# Substitutions in a nanobody designed against a bacterial HTH arsR-type domain-containing protein

The target is a bacterial HTH arsR-type domain-containing protein.

Target sequence: MNKGNAILTPDAKELDALSELHKALGDYTRIRILWLLMKREWCVSELAGEMKMTESAISHQLRILRSARLVIGHKAGKNVFYSLTDEHVRWILEKTYDHISEQ

Starting nanobody (numbered sequentially, not by an antibody scheme): QVQLVESGGGLVQPGGSLRLSCAASYFNLKLYNMYWVRQPPGKGLEWVSGIEAFEGTTIYADSVEGRFTIIRDNDKKMVYLQMTSLKTEDTAVYYCAKGFRTRNGIPLEYEGQGTQVTVSS

Structure prediction before any mutation:
């Protein structure tokens, strides 16, 4: 009888969520936004200016990032400012950066 | 695990100099804005100096500009604060912090015990 130890992996619901998170990360423009947010909060107009994109294009990307819980927005006056959701997001960005930079 | 450890404080006379050190562990120092903050006796935390992630642009509080220099060494994983022309008003516990800017300023988070700087004659 071949009874190996169970290999613990995320369940199907968790795998779906992980997959959607990684899809949101897998875009050049969204990665650029996330790395700007590593440094400070930004509103849409500031990101648009910095990235030389339209506000509409930036808002579209932020919506995808927010849906993946990679960014959160909060109102300050008439603007919505975006930041990384939490320290887990910062850690993901840092560790993936470290990985590509290892020699 | 403690990520930031401060050292190099001491007792100095007005006009003197000190160099504070901050040893960073368990994170990539290059990727974060790094700050020095201080807590004067009986007062709250106040921001002193910062250095930006990657580019290393430095910023200083008005009260220390021209006297203090923040330095980052990514290879040695050290942040320094070179202090000169010290005044009694510089007496405080100094903390190293990592963080980011918000619309409402620099959110101050620190982990270390700090290092005491005392400036008195």
């Amino acid at each position: 009888m071949n009874k190996g130890n169970a290999i613990l992996t995320p369940d199907a619901k968790e795998l779906d969520a992980l997959s959607e998170l990684h899809k949101a990360l897998g875009d050049y423009t969204r990665i650029r936004i996330l790395w700007l947010l590593m440094k400070r909060e930004w509103c849409v107009s500031e990101l648009a200016g910095e990235m030389k994109m339209t506000e509409s294009a930036i808002s579209h990307q932020l919506r995808i990032l927010r849906s993946a819980r990679l960014v959160i927005g909060h109102k300050a006056g008439k603007n919505v400012f975006y930041s990384l959701t939490d320290e887990h997001v910062r850690w993901i960005l840092e560790k993936t950066y470290d990985h590509i930079s290892e020699q | 695990q403690v990520q930031l450890v401060e050292s190099g404080g001491g007792l100095v006379q007005p006009g003197g100099s000190l160099r504070l050190s901050c040893a960073a562990s368990y994170f990539n120092l290059k990727l974060y804005n790094m700050y020095w903050v201080r807590q004067p006796p009986g007062k709250g935390l106040e921001w002193v100096s910062g250095i930006e992630a990657f580019e290393g642009t430095t910023i200083y509080a008005d009260s220390v500009e021209g006297r203090f220099t923040i330095i980052r060494d990514n290879d040695k994983k050290m942040v320094y604060l070179q202090m000169t022309s010290l005044k009694t008003e510089d007496t405080a516990v100094y903390y190293c912090a990592k963080g980011f800017r918000t619309r409402n300023g620099i959110p101050l988070e620190y982990e270390g015990q700090g290092t005491q700087v005392t400036v008195s004659s």

All structures, and all judgments of whether binding rises, falls or holds, are computed rather than measured.

## Trial 1: Y32S + A53W + E55W

Binder Tyr32 contacts target Met38 and hydrogen-bonds to Glu94. Binder Ala53 grazes target Lys39, with which binder Glu55 forms a salt bridge. Computed binding goes down, and the starting design stays. The variant has no reliable pose, but losing the ring and salt bridge while adding two bulky side chains may spoil the fit.

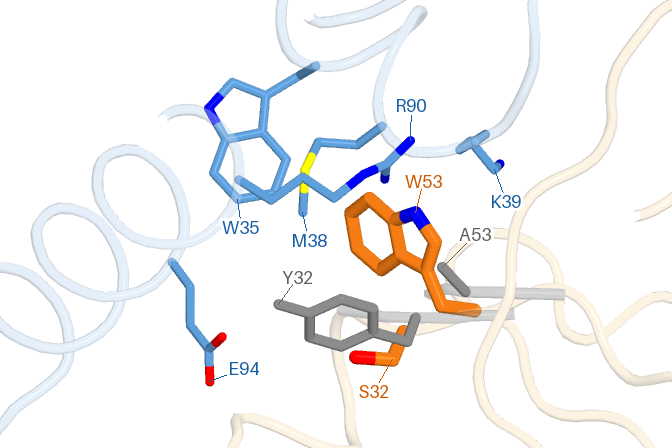
Y32S + A53W laid onto the earlier design's pose near target Met38, Lys39 and Glu94, with old side chains gray, new ones orange and target residues blue. The close-ups each come from a single predicted structure, whose polar contacts are dashed; the discussion ignores those that don't recur across predictions.

## Trial 2: F100W + P107R + E109D

Binder Phe100 lies against target Arg40 and Arg90, while binder Pro107 and Glu109 make no lasting contact. The combination is predicted to be beneficial and is carried forward. Trp100 retains the contact with target Arg90, Arg107 remains unengaged, and Asp109 nears the like-charged target Glu87. These contacts do not explain the gain.

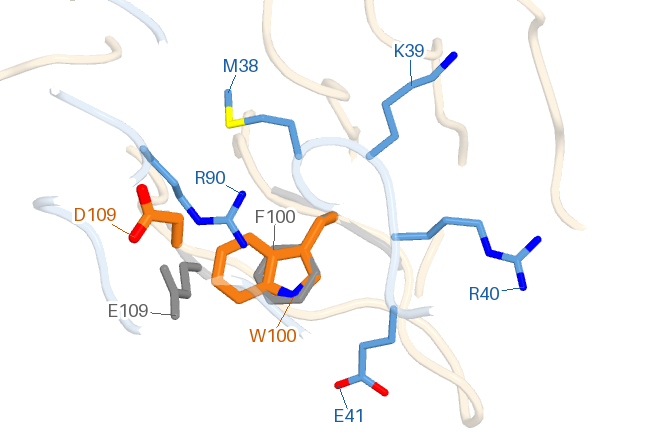
F100W + E109D with target Lys39, Arg40 and Arg90.

## Trial 3: L31F + A53W + R103L

Binder Leu31 nestles among target Trp35, Glu94 and Tyr97, and binder Ala53 meets target Lys39. Binder Arg103 pairs with target Glu41 and touches Ala76 and Phe81. Computed binding goes down sharply, so the set is dropped. No dependable complex emerges; crowding at positions 31 and 53 or the lost salt bridge could be responsible.

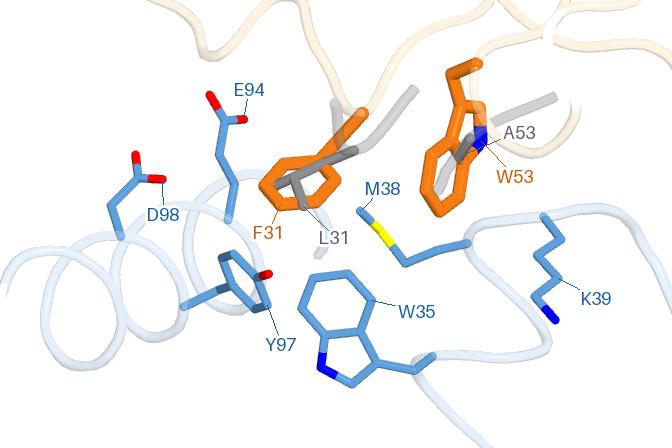
L31F + A53W with target Trp35, Lys39, Glu94 and Tyr97.

## Trial 4: R103Y

Binder Arg103, salt-bridged to target Glu41 and resting on the strand residues Ala76 and Phe81, now changes alone. The substitution is predicted to be beneficial and is kept. Tyr103 preserves both strand contacts, and a backbone hydrogen bond to Glu41 replaces the salt bridge. An aromatic ring probably suits this nonpolar patch better than a flexible, charged chain.

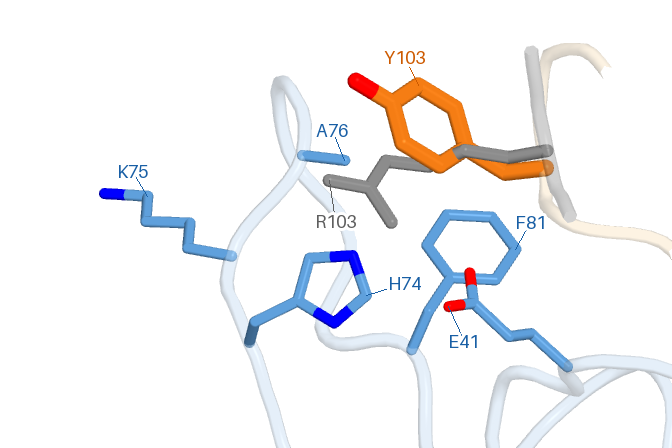
R103Y with target Glu41, Ala76 and Phe81.

## Trial 5: W100Y + L108I + D109E

Binder Trp100 touches target Lys39 and Arg90, binder Leu108 has no stable partner, and binder Asp109 sits near target Glu87. Computed binding goes up, making this the best design so far. Tyr100 contacts target Arg40 and Arg90, Ile108 stays unengaged, and Glu109 forms a salt bridge with Arg90, suggesting that glutamate's longer reach helps. Elsewhere, target Lys39 gains a backbone hydrogen bond with binder Ala53 and a salt bridge with binder Glu55, while binder Tyr110 hydrogen-bonds to target Glu87.

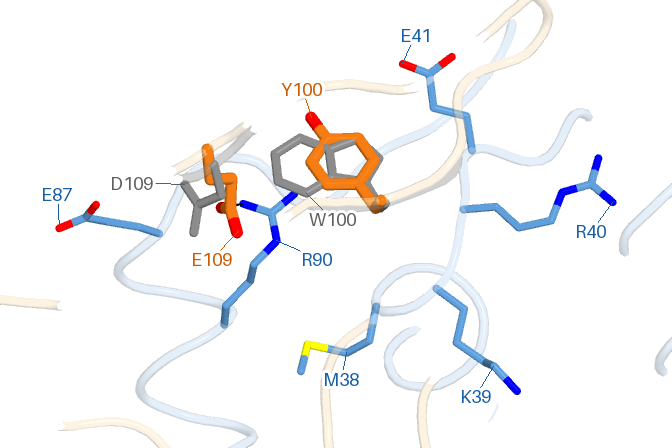
W100Y + D109E with target Arg40, Glu87 and Arg90.

## Trial 6: Y32S + E52D + Y103L

Binder Tyr32 touches target Met38 and Arg90 and hydrogen-bonds to Glu94. Binder Glu52 just reaches target Lys39, and binder Tyr103 covers target Ala76 and Phe81. Predicted to be strongly deleterious, the set is discarded. The variant cannot be placed reliably, plausibly because two separate patches each lose an aromatic ring.

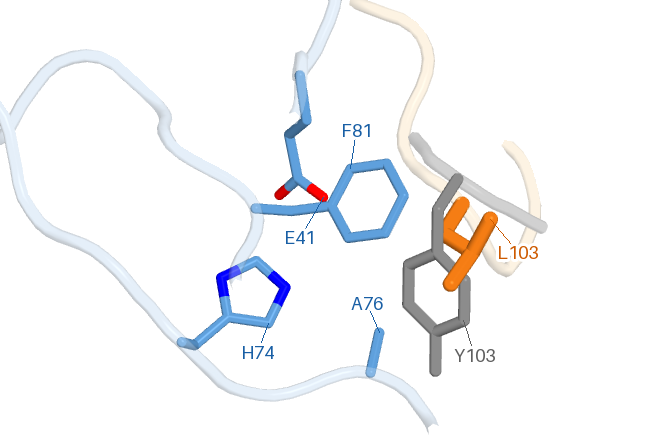
Y103L with target Glu41, Ala76 and Phe81.

## Trial 7: F27Y + N33H + Y103N

Binder Phe27 brushes target Glu94, binder Asn33 hydrogen-bonds to the backbone of target Lys39, and binder Tyr103 lies on target Ala76 and Phe81. Computed binding goes far down, and nothing is retained. The pose is uncertain, but histidine may not reproduce the Asn33 bond, and asparagine offers the strand patch little nonpolar surface.

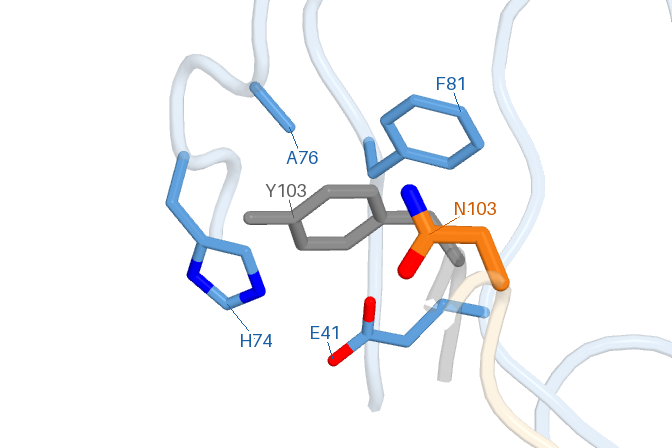
Y103N with target Glu41, Ala76 and Phe81.

## Trial 8: F27R + L31N + Y103K

Binder Phe27, at the edge of target Glu94, changes along with binder Leu31 and Tyr103, which meet target Trp35 and Phe81 respectively. The result is predicted to be strongly deleterious, leaving the best design so far unchanged. No trustworthy pose is found. Polar or charged side chains probably match both aromatic patches poorly.

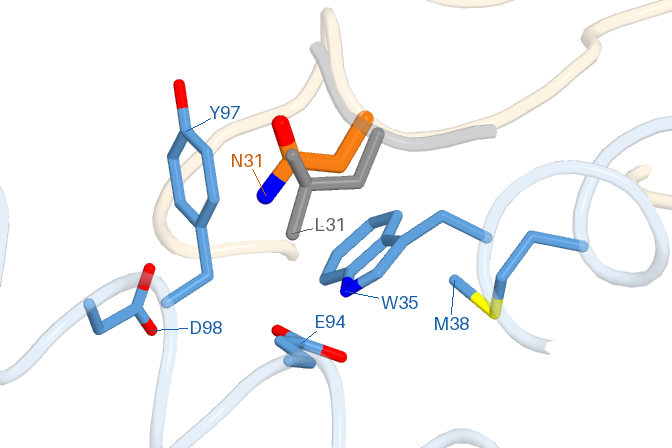
L31N laid onto the earlier design's pose, with target Trp35, Glu94 and Tyr97.

## Trial 9: K30R + Y100W + T102G

Binder Lys30 hydrogen-bonds to target Tyr97, binder Tyr100 contacts target Arg40 and Arg90, and binder Thr102 rests against target Glu41. Computed binding goes up, and all three substitutions are carried forward. Arg30 keeps the hydrogen bond, and Trp100 adds contact with target Lys39. Gly102 nearly loses touch with Glu41, which binder Arg107 now reaches. The broader ring and a more flexible loop may outweigh binder Glu109's new proximity to acidic target Glu87.

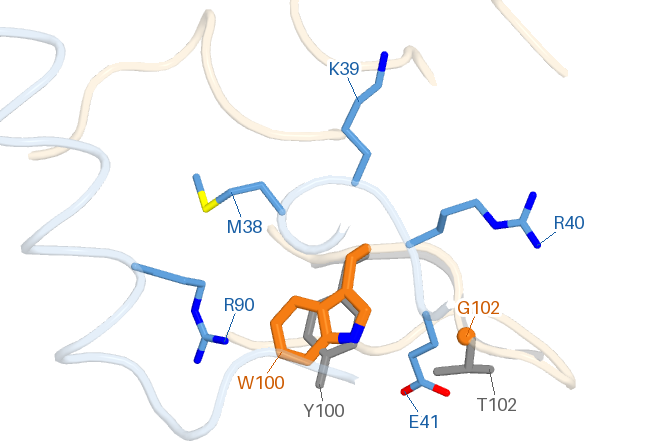
Y100W + T102G with target Lys39, Arg40, Glu41 and Arg90.

## Trial 10: Y32H + W100A + Y103M

Binder Tyr32 engages target Met38, Arg90 and Glu94; binder Trp100 spans target Lys39, Arg40 and Arg90; binder Tyr103 covers target Ala76 and Phe81. Computed binding goes down steeply, and the variant is set aside. Its placement is unresolved. Losing so much aromatic surface is the likely cause, though no single substitution can be blamed.

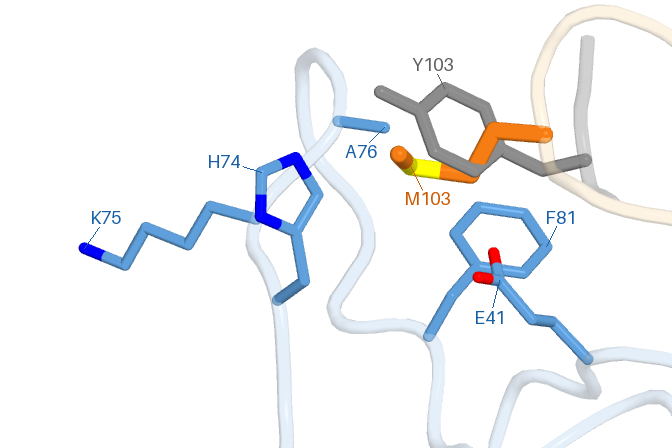
Y103M with target Glu41, Ala76 and Phe81.

## Trial 11: Y110H

Binder Tyr110 touches and hydrogen-bonds to target Glu87. The substitution is predicted to be neutral and is not adopted. His110 makes both interactions, and binder Glu109 also comes into contact with Glu87. Either polar ring appears adequate here.

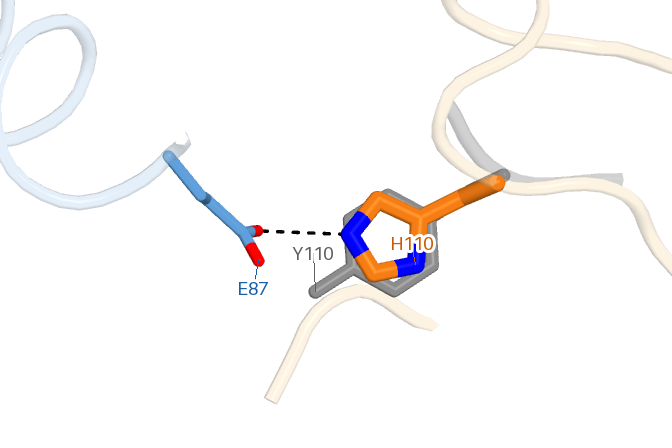
Y110H with target Glu87.

## Trial 12: W100Y + R101G + R107N

Binder Trp100 contacts target Lys39, Arg40 and Arg90. Binder Arg101 lies along target Arg40 and bonds backbone to backbone with Lys39 and Glu41, while binder Arg107 forms a salt bridge with Glu41. The set is predicted to be strongly deleterious and is dropped. Tyr100 touches only Arg90, Gly101 keeps just the backbone bonds, and Asn107 scarcely reaches Glu41. Binder Tyr32 also loses contact with Arg90, and binder Ala53 its bond to Lys39. Backbone pairing apparently needs support from the surrounding side chains.

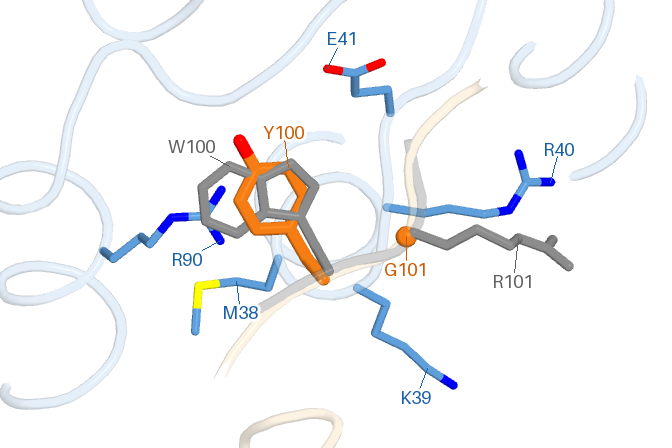
W100Y + R101G with target Lys39, Arg40, Glu41 and Arg90.

## Trial 13: L31V

Binder Leu31 sits against the target's helical residues Trp35, Glu94 and Tyr97. Computed binding is essentially unchanged, so leucine stays. Val31 meets the same residues, although binder Ala53 loses its backbone hydrogen bond to target Lys39. A smaller aliphatic side chain seems sufficient.

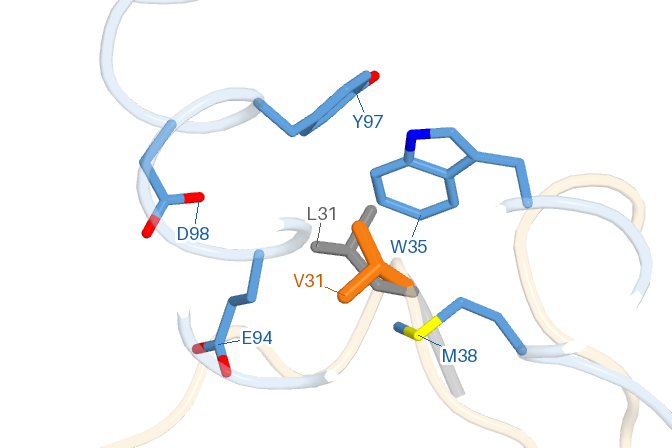
L31V with target Trp35, Glu94 and Tyr97.

## Trial 14: R101K

Binder Arg101 pairs with the backbone of target Lys39 and Glu41 and touches Arg40 despite their shared charge. The substitution is predicted to be neutral, and arginine remains. Lys101 preserves the backbone bonds and the Arg40 contact without the close approach of charges. This suggests that a long side chain serves here, with or without the guanidinium group.

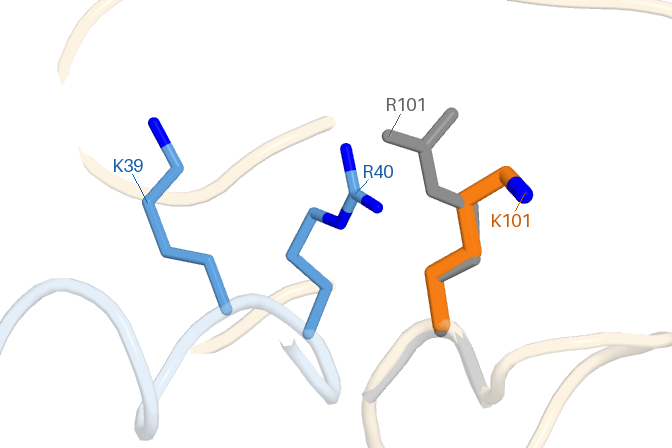
R101K with target Lys39 and Arg40.

## Trial 15: L31H + E55Q + R101Y

Binder Leu31 contacts target Trp35, Glu94 and Tyr97, binder Glu55 pairs with target Lys39, and binder Arg101 flanks target Arg40. Computed binding goes down markedly, so the best design so far stands. With no credible pose, the possible causes include a polar ring at position 31, the lost charge at 55 and added bulk at 101.

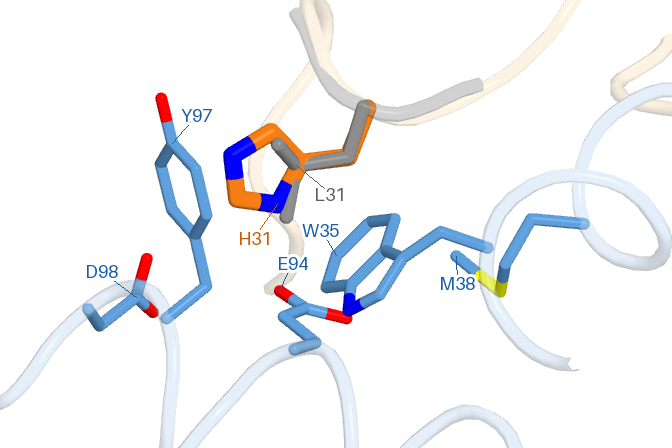
L31H laid onto the earlier design's pose, with target Trp35, Glu94 and Tyr97.

## Trial 16: N28Y + R101W + Y103L

Binder Asn28 hydrogen-bonds to target Asp98 and makes a backbone bond to Glu94. Binder Arg101 adjoins target Arg40, and binder Tyr103 covers target Ala76 and Phe81. The combination is predicted to be strongly deleterious and is not kept. The complex cannot be modelled with confidence. Large rings may fit poorly at positions 28 and 101, while position 103 loses its own.

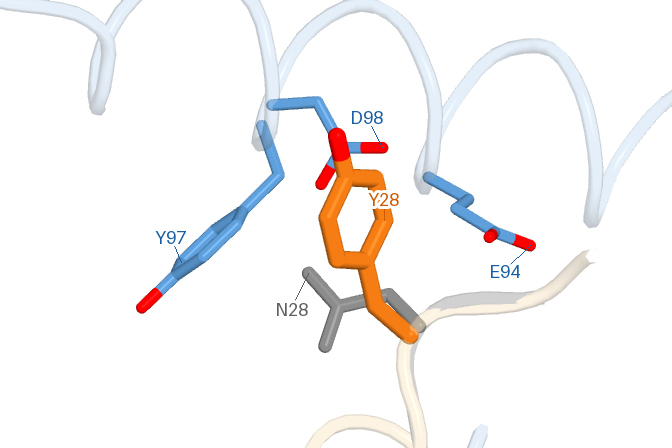
N28Y with target Glu94, Tyr97 and Asp98.

## The overall best design

The trial 9 design is best overall, with computed binding far above that of the start. Its net substitutions are K30R + F100W + T102G + R103Y + P107R + L108I, and its interface is predicted with confidence.

Final sequence: QVQLVESGGGLVQPGGSLRLSCAASYFNLRLYNMYWVRQPPGKGLEWVSGIEAFEGTTIYADSVEGRFTIIRDNDKKMVYLQMTSLKTEDTAVYYCAKGWRGYNGIRIEYEGQGTQVTVSS

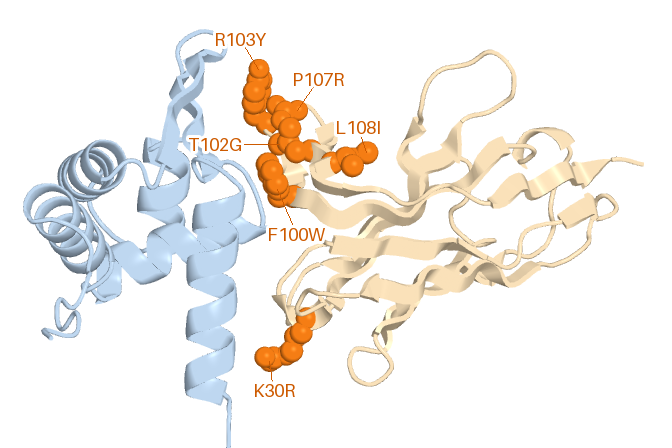
The whole final complex, with the target pale blue, the binder pale orange and side chains that differ from the start as orange spheres.

## What the predictions favor

Along the target's helices, the predictions favor leucine or valine at binder position 31, which joins binder Phe54 against target Trp35 and Tyr97. Binder Tyr32 spans target Met38, Arg90 and Glu94. Hydrogen bonds come from binder Asn28, lysine or arginine at position 30, and tyrosine or histidine at 110.

Around target Lys39 to Glu41, they favor backbone pairing through binder position 101, occupied by arginine or lysine, beside an aromatic residue at 100; the trials do not isolate which ring is best. Binder Asn33 adds a hydrogen bond to the target backbone. Complementary charges surround this core: binder Glu52 and Glu55 for target Lys39, binder Arg107 for target Glu41, and binder Glu109 for target Arg90. Over target Ala76 and Phe81, binder Tyr103 provides the only predicted gain traced to a single substitution.

The predictions disfavor combinations that strip the large rings from binder positions 32, 100 or 103, make 31 polar, put tryptophan at 53, remove the charge at 55, or place glycine or a ring at 101. Each of these appears only alongside other substitutions, so its individual cost is uncertain.